User: A tryptophan sits in a loop beside an arginine-rich helix on my target, a glutaredoxin domain-containing protein from Actinomycetes. What does a nanobody need to bind there?

Target: MTESGPSDTTAPITIYWRRWCPYCQRLGVRLRLAGIPFRKVDITRDPAAAAEVRAITGGDEVTPTVLANGHQLVNPSVDEIRAALAASPPVS

Starting nanobody: QLQLVESGGGLVQAGGSMRLSCAASGSASSTIDGWHRQAPGKQRELVAAIFEGETFYDDSVKGRFTISRDNTKNTVYLQMNSLKVEDTAVYYCARGDLEYDDIEYWGQGTQVTVSS

Modelled complex:
Amino acid sequence: MTESGPSDTTAPITIYWRRWCPYCQRLGVRLRLAGIPFRKVDITRDPAAAAEVRAITGGDEVTPTVLANGHQLVNPSVDEIRAALAASPPVS
Amino acid sequence: QLQLVESGGGLVQAGGSMRLSCAASGSASSTIDGWHRQAPGKQRELVAAIFEGETFYDDSVKGRFTISRDNTKNTVYLQMNSLKVEDTAVYYCARGDLEYDDIEYWGQGTQVTVSS
């Protein structure tokens, strides 16, 4: 069961994460305090998700990696996520 | 399975202090612990969290509330100082077990009532 904040029409964000990831845990807390809903995908259990992260980062399985409104963010702050949610989706 | 039991709630005068405890039974190798509260007619909100010694607070409680964890007792505390009538709520402890799932475990809640 994924965690989420208030139910709105805002496009959901996805966090690619792994267990025992301190940056992932801290980001999750900050998003909850900010009221920003998200879902998590554990890349240690999902080879396709792990491959997607490697494509985003150029080879490493860096977590957290965030998909927000079509934007791909590596280890972002909450402010960077807000900016991505407010921006236009990438055209391609 | 992990079970969480809150204690320490009750009635306190505004300006007073109270400490809540959340004892956990069961094991988890890595956890994020939090306190949430729900006032009548309102949604449950995160108040404070602790992860590996780093603490996080909602702005409405910063400087007044302190979360801490005693790993030897598997217990999380919320020290509440300078209490306001607005702090009146049922307080719930929560713990995420992130080793296998991101499932959150919740206690049954403890009432905190702040009188003017």

Model: Structures and effects on binding are all computed here, not measured. Numbering is sequential along each chain, not by an antibody scheme. The binder's CDR2 initially lies against that helix, while CDR3 reaches the target's Trp20 and nearby basic residues. Each mutant is made from the running best and compared with it.

User: What does F56M do in CDR2?

Model: Predicted binding is about the same. The binder's Phe56 rests against Arg26, Val29 and Arg30 of the target helix. Methionine keeps the last two contacts, apparently enough, but is not adopted.

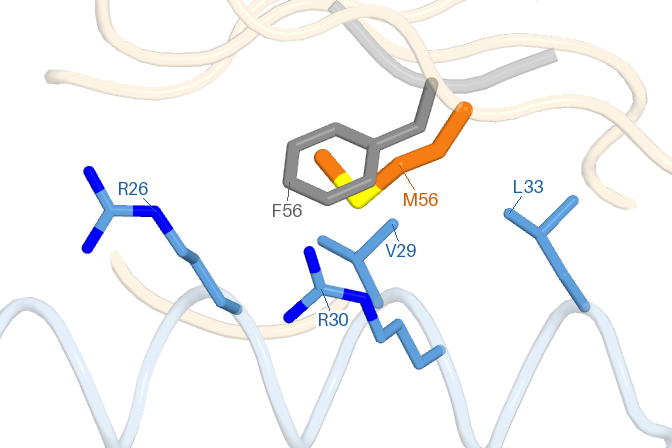
F56M beside target Arg26, Val29, Arg30 and Leu33, with the old side chain gray, the new orange and target residues blue. In every panel, a dashed line is a polar contact in that particular model; the text goes by what most predictions agree on, which may be fewer bonds.

User: And F56L?

Model: This mutant is predicted to bind worse. It has no reliable pose, but branched leucine may lack the reach across the helix that phenylalanine and methionine share.

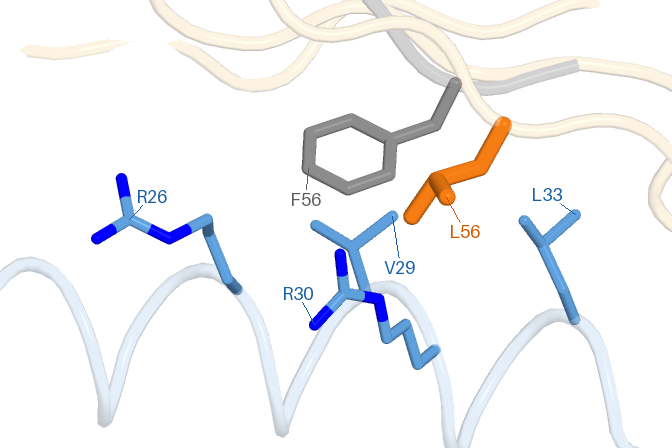
F56L with target Arg26, Val29, Arg30 and Leu33.

User: What about A49V with Y57Q?

Model: The pair underperforms in silico. In CDR2, Ala49 only grazes the target's Val29, and Tyr57 its Leu33. The mutant cannot be placed with confidence, and neither mutation can be singled out.

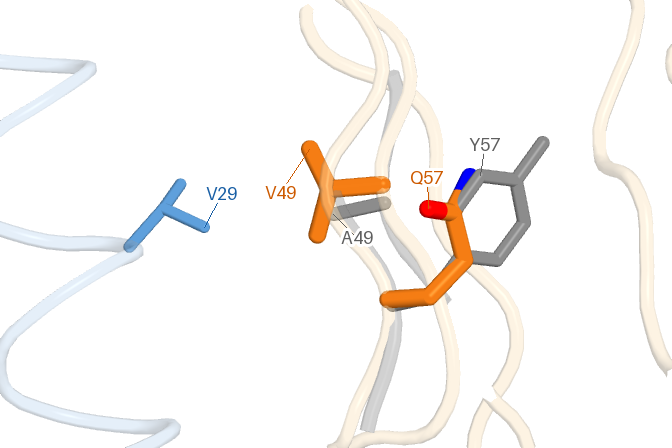
A49V and Y57Q with target Val29.

User: Y100F, in CDR3?

Model: The prediction holds level, so tyrosine stays. A faint contact with the target's Arg19 becomes an equally faint one with Gln25, suggesting that the hydroxyl contributes little.

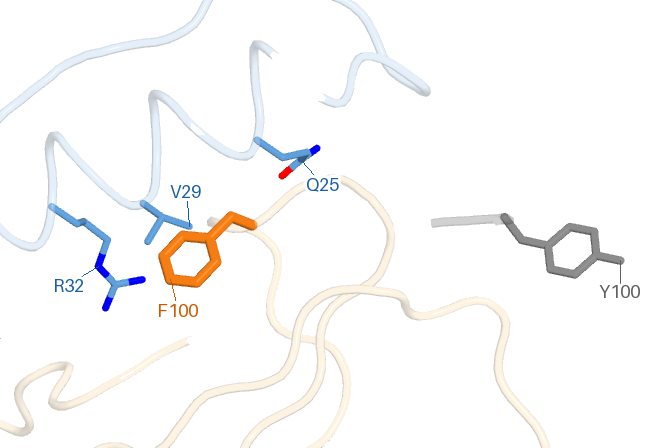
Y100F with target Gln25, Val29 and Arg32, the old binder laid onto the new pose.

User: How does F51M fare?

Model: It is predicted to bind about equally, and is not kept. Although the pose shifts, methionine covers the target's Pro22, Gln25 and Arg26 as phenylalanine does, so this CDR2 position seems not to require a ring.

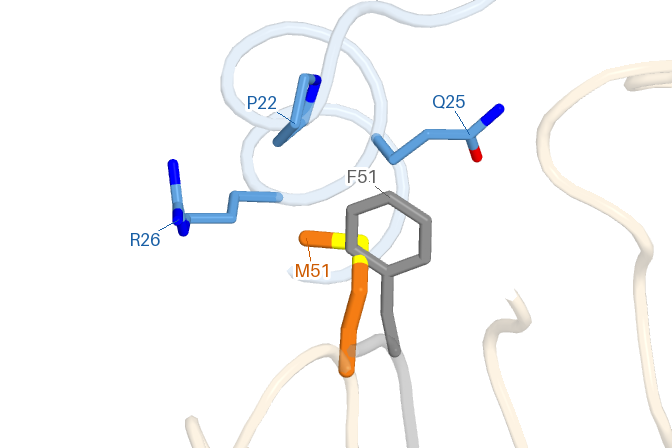
F51M with target Pro22, Gln25 and Arg26.

User: E52M together with F56R?

Model: That gives a large predicted loss. The binder's Glu52 lightly touches the target's Pro22 and Arg26, and its Phe56 lies across the helix. Removing an acid and adding arginine could repel this positive surface, though the mutant's pose is uncertain and the two effects are inseparable.

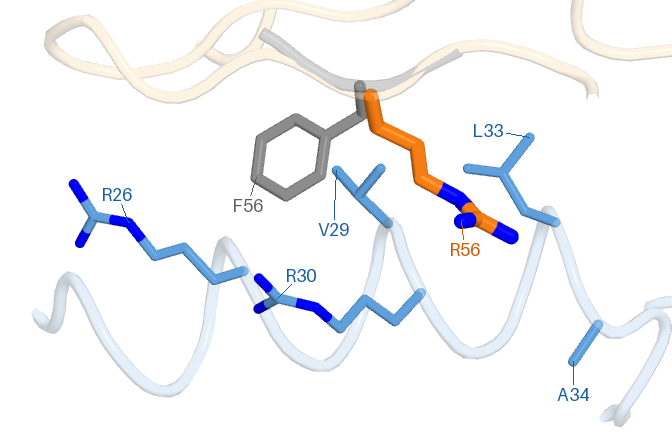
F56R laid onto the earlier pose, with target Arg26, Val29, Arg30 and Leu33.

User: What happens with I103K?

Model: The mutant is far less likely to bind, by the model. Ile103 in CDR3 has no stable target contact, and no trustworthy pose emerges with lysine, so contacts do not explain this.

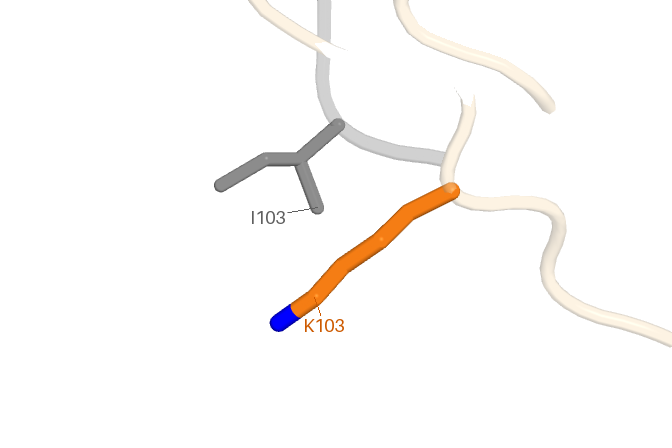
I103K, with no target residue close enough to draw.

User: And Y100K?

Model: It underperforms badly in silico. The binder's Tyr100 only brushes the target's Arg19, and the mutant's placement is unresolved. Since phenylalanine is tolerated, the cause may be the lost ring or a positive charge near target arginines.

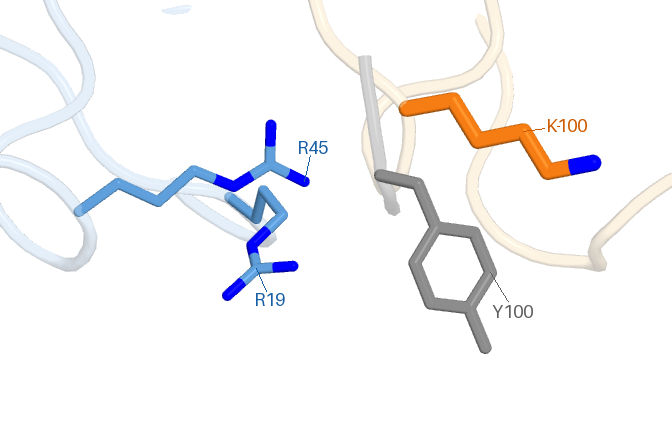
Y100K laid onto the earlier pose, with target Arg19 and Arg45.

User: S30Y, in CDR1?

Model: This is a predicted gain and becomes the running best. Serine scarcely reaches the target's Trp20, whereas tyrosine packs against it in a shifted pose. The larger ring plausibly buries more of the tryptophan's surface.

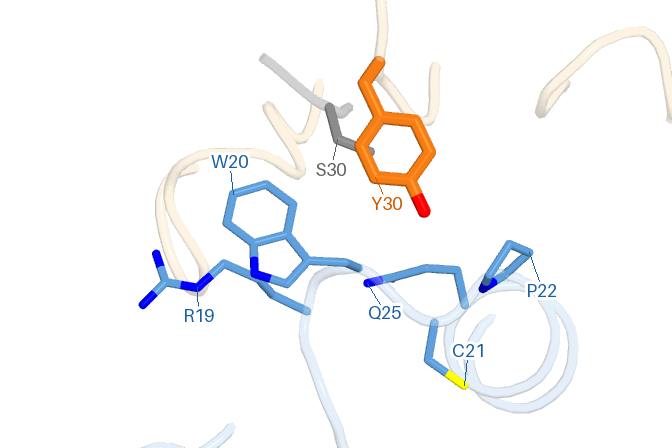
S30Y with target Arg19, Trp20, Cys21, Pro22 and Gln25.

User: What does L98Y do?

Model: It is predicted to bind worse. Leu98 in CDR3 sits against the target's Gln25, while tyrosine contacts Trp20 instead. That new contact may not repay the packing lost on the helix.

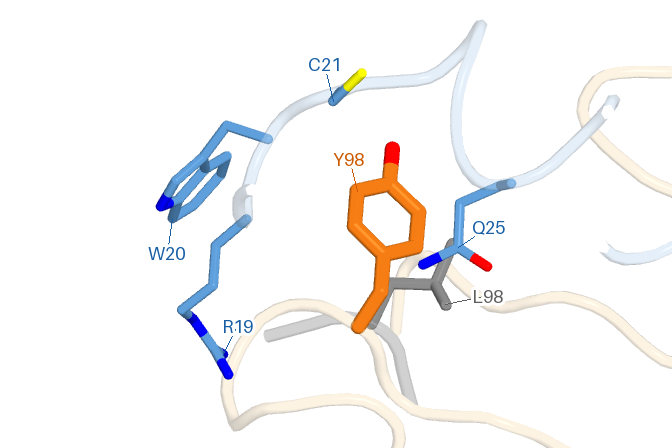
L98Y with target Arg19, Trp20, Cys21 and Gln25.

User: T55G with E99D?

Model: Together they outperform the running best in silico, and both carry forward. Binder position 55 in CDR2 has no lasting target contact either way. In CDR3, Glu99 makes a backbone hydrogen bond to the target's Arg19 and leans on its Trp20, while the shorter aspartate only skims both. These contacts do not explain the gain, and neither mutation is isolated.

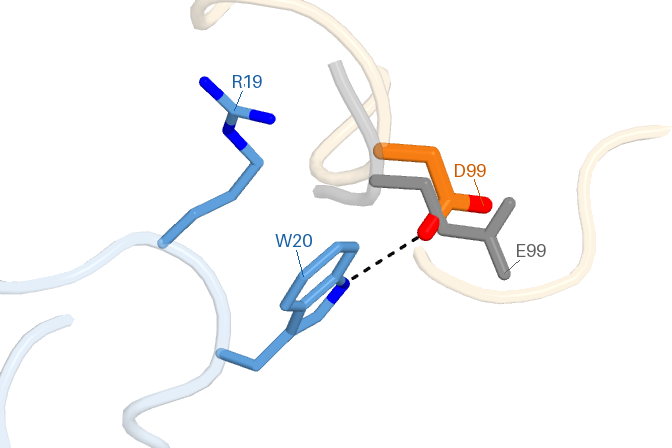
E99D with target Arg19 and Trp20.

User: How about I32H?

Model: A large predicted loss follows. Ile32 in CDR1 nestles against the target's Gln25 and Val29, but histidine merely grazes Gln25. The pose shifts, parting binder Tyr30 from target Trp20 and breaking the salt bridge from binder Asp101 to target Arg45. A polar ring probably suits the valine patch poorly.

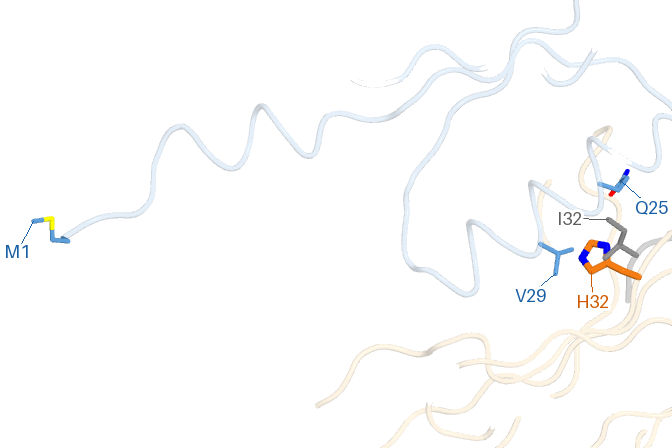
I32H with target Met1, Gln25 and Val29.

User: And D58N?

Model: Predicted binding is essentially unchanged, so aspartate remains. Either CDR2 residue barely reaches the target's Leu33. The binder's framework Leu46 gains contact with target Arg32, without evident benefit.

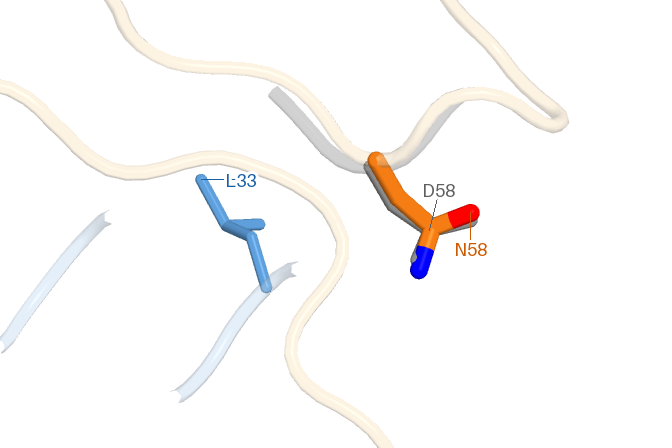
D58N with target Leu33.

User: The same swap in CDR3, D102N?

Model: This mutant is predicted to bind far worse. The binder's Asp102 forms a salt bridge with target Lys40, despite the like charge of target Glu3 nearby, while asparagine holds no steady contact. In the shifted pose, binder Asp99 takes over Lys40, and binder Asp101 leaves target Arg45 for Arg32. The charge at 102 may therefore position the loop.

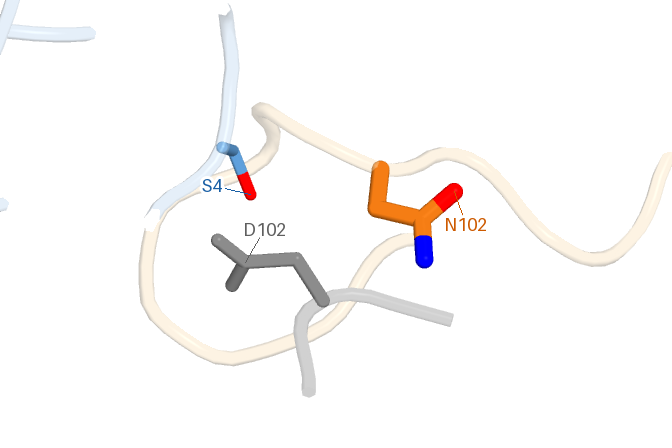
D102N with target Ser4, the old binder laid onto the new pose.

User: F51L plus E104H?

Model: The combination is less likely to bind, by the model. Leucine retains the target's Gln25 and Arg26 but loses Pro22, and binder position 104 has no steady partner before or after. The binder shifts, its Asp99 meeting target Trp17 and its Asp101 losing target Arg45. Reduced packing, a lost negative charge or both could be responsible.

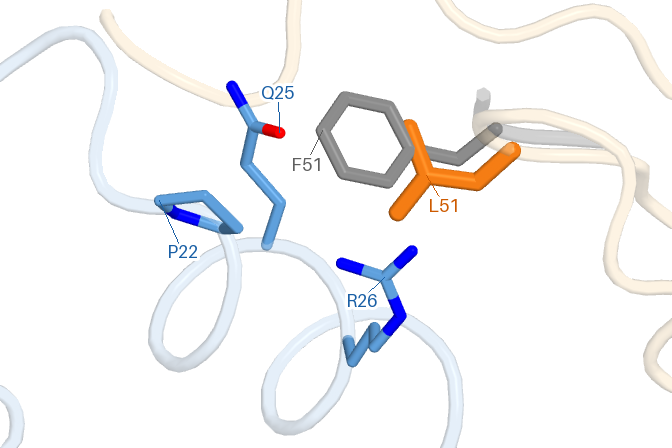
F51L with target Pro22, Gln25 and Arg26.

User: What about I32L?

Model: It underperforms in silico. Leucine keeps the target's Val29 but gives up Gln25 as the pose moves. The two side chains are similarly hydrophobic, so isoleucine's shape appears to matter.

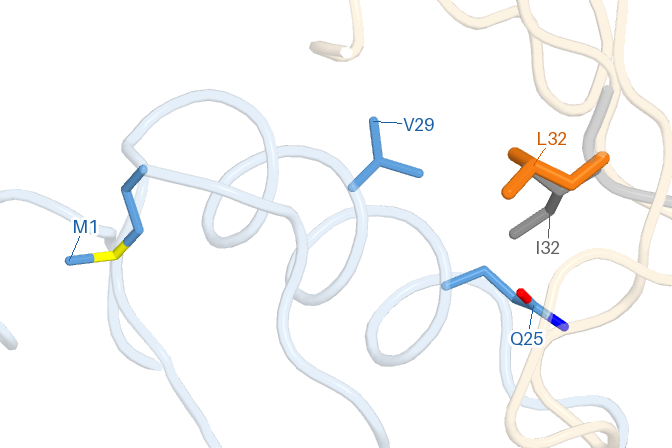
I32L with target Met1, Gln25 and Val29.

User: Y30E with D102L?

Model: The predicted loss is large. Glutamate still lies against the target's Trp20, but leucine cannot bridge to its Lys40. The binder repositions, with its Asp99 and Asp101 pairing with Lys40, its Tyr100 making a backbone hydrogen bond to target Arg32, and the Arg45 bridge breaking. This resembles D102N, although Y30E may contribute.

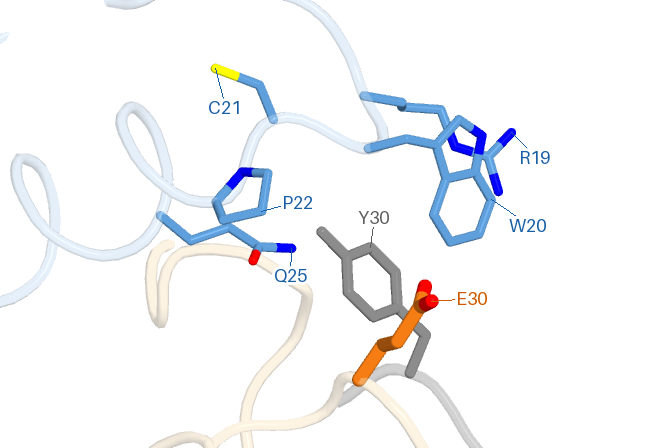
Y30E with target Arg19, Trp20, Cys21, Pro22 and Gln25.

User: And D99V?

Model: It is predicted to bind worse. Aspartate's light contacts with the target's Arg19 and Trp20 give way to valine packing on Trp17. Binder Leu46 gains target Arg32, but binder Asp101 loses target Arg45. The hydrophobic side chain may draw the binder into a less favorable pose.

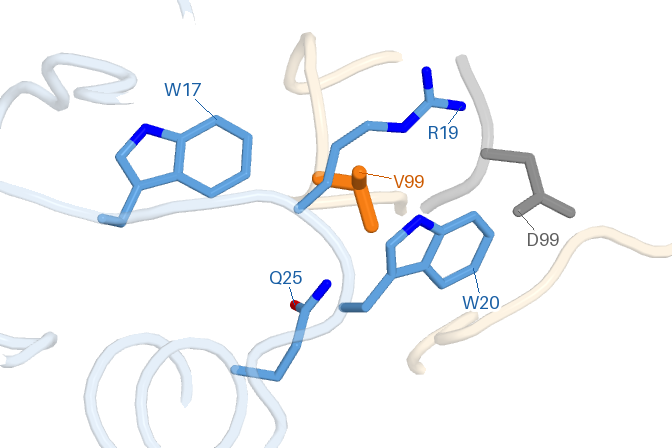
D99V with target Trp17, Arg19, Trp20 and Gln25, the old binder laid onto the new pose.

User: What does G96E do?

Model: The mutant is predicted to bind better and becomes the running best. Glycine at this CDR3 position has no steady partner, whereas glutamate forms a salt bridge with the target's Arg32. The binder's Tyr30 also gains a hydrogen bond to the backbone of target Arg19. Matching another positive charge on the helix probably helps.

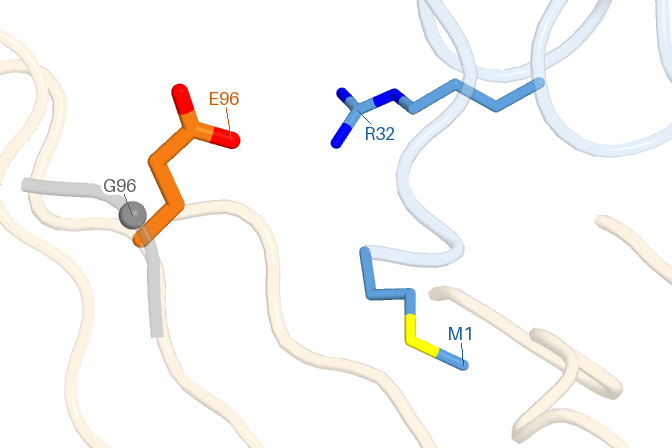
G96E with target Met1 and Arg32.

User: Which design is best overall?

Model: The one carrying S30Y, T55G, G96E and E99D. It is predicted to bind far better than the start, with a confidently modelled interface.

Final nanobody: QLQLVESGGGLVQAGGSMRLSCAASGSASYTIDGWHRQAPGKQRELVAAIFEGEGFYDDSVKGRFTISRDNTKNTVYLQMNSLKVEDTAVYYCAREDLDYDDIEYWGQGTQVTVSS

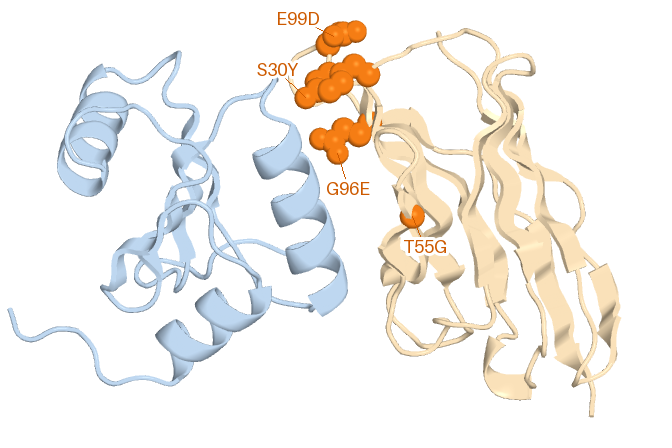
The final complex, with the target pale blue, the binder pale orange and side chains that differ from the start as orange spheres.

User: So what does this target want from a binder?

Model: The predictions favor hydrophobic packing surrounded by acids. On the binder, Tyr30 covers the target's Trp20, while Ile32, Leu46, Phe51, Phe56 and Leu98 cover the helix from Pro22 to Leu33. Positions 51 and 56 each accept phenylalanine or methionine, whereas 32 prefers isoleucine and 98 prefers leucine to tyrosine.

Around that core, binder acids pair with target bases: Glu52 with Arg26, Glu54 with Arg30, Glu96 with Arg32, and Asp101 with Arg19 and Arg45. The predictions also favor keeping the binder's Asp102, although its bridge to Lys40 is not among the final contacts. They argue against lysine at binder positions 100 and 103, leucine at 32 or 56, histidine at 32, valine at 99, and mutations that pull Asp101 away from the target's Arg45.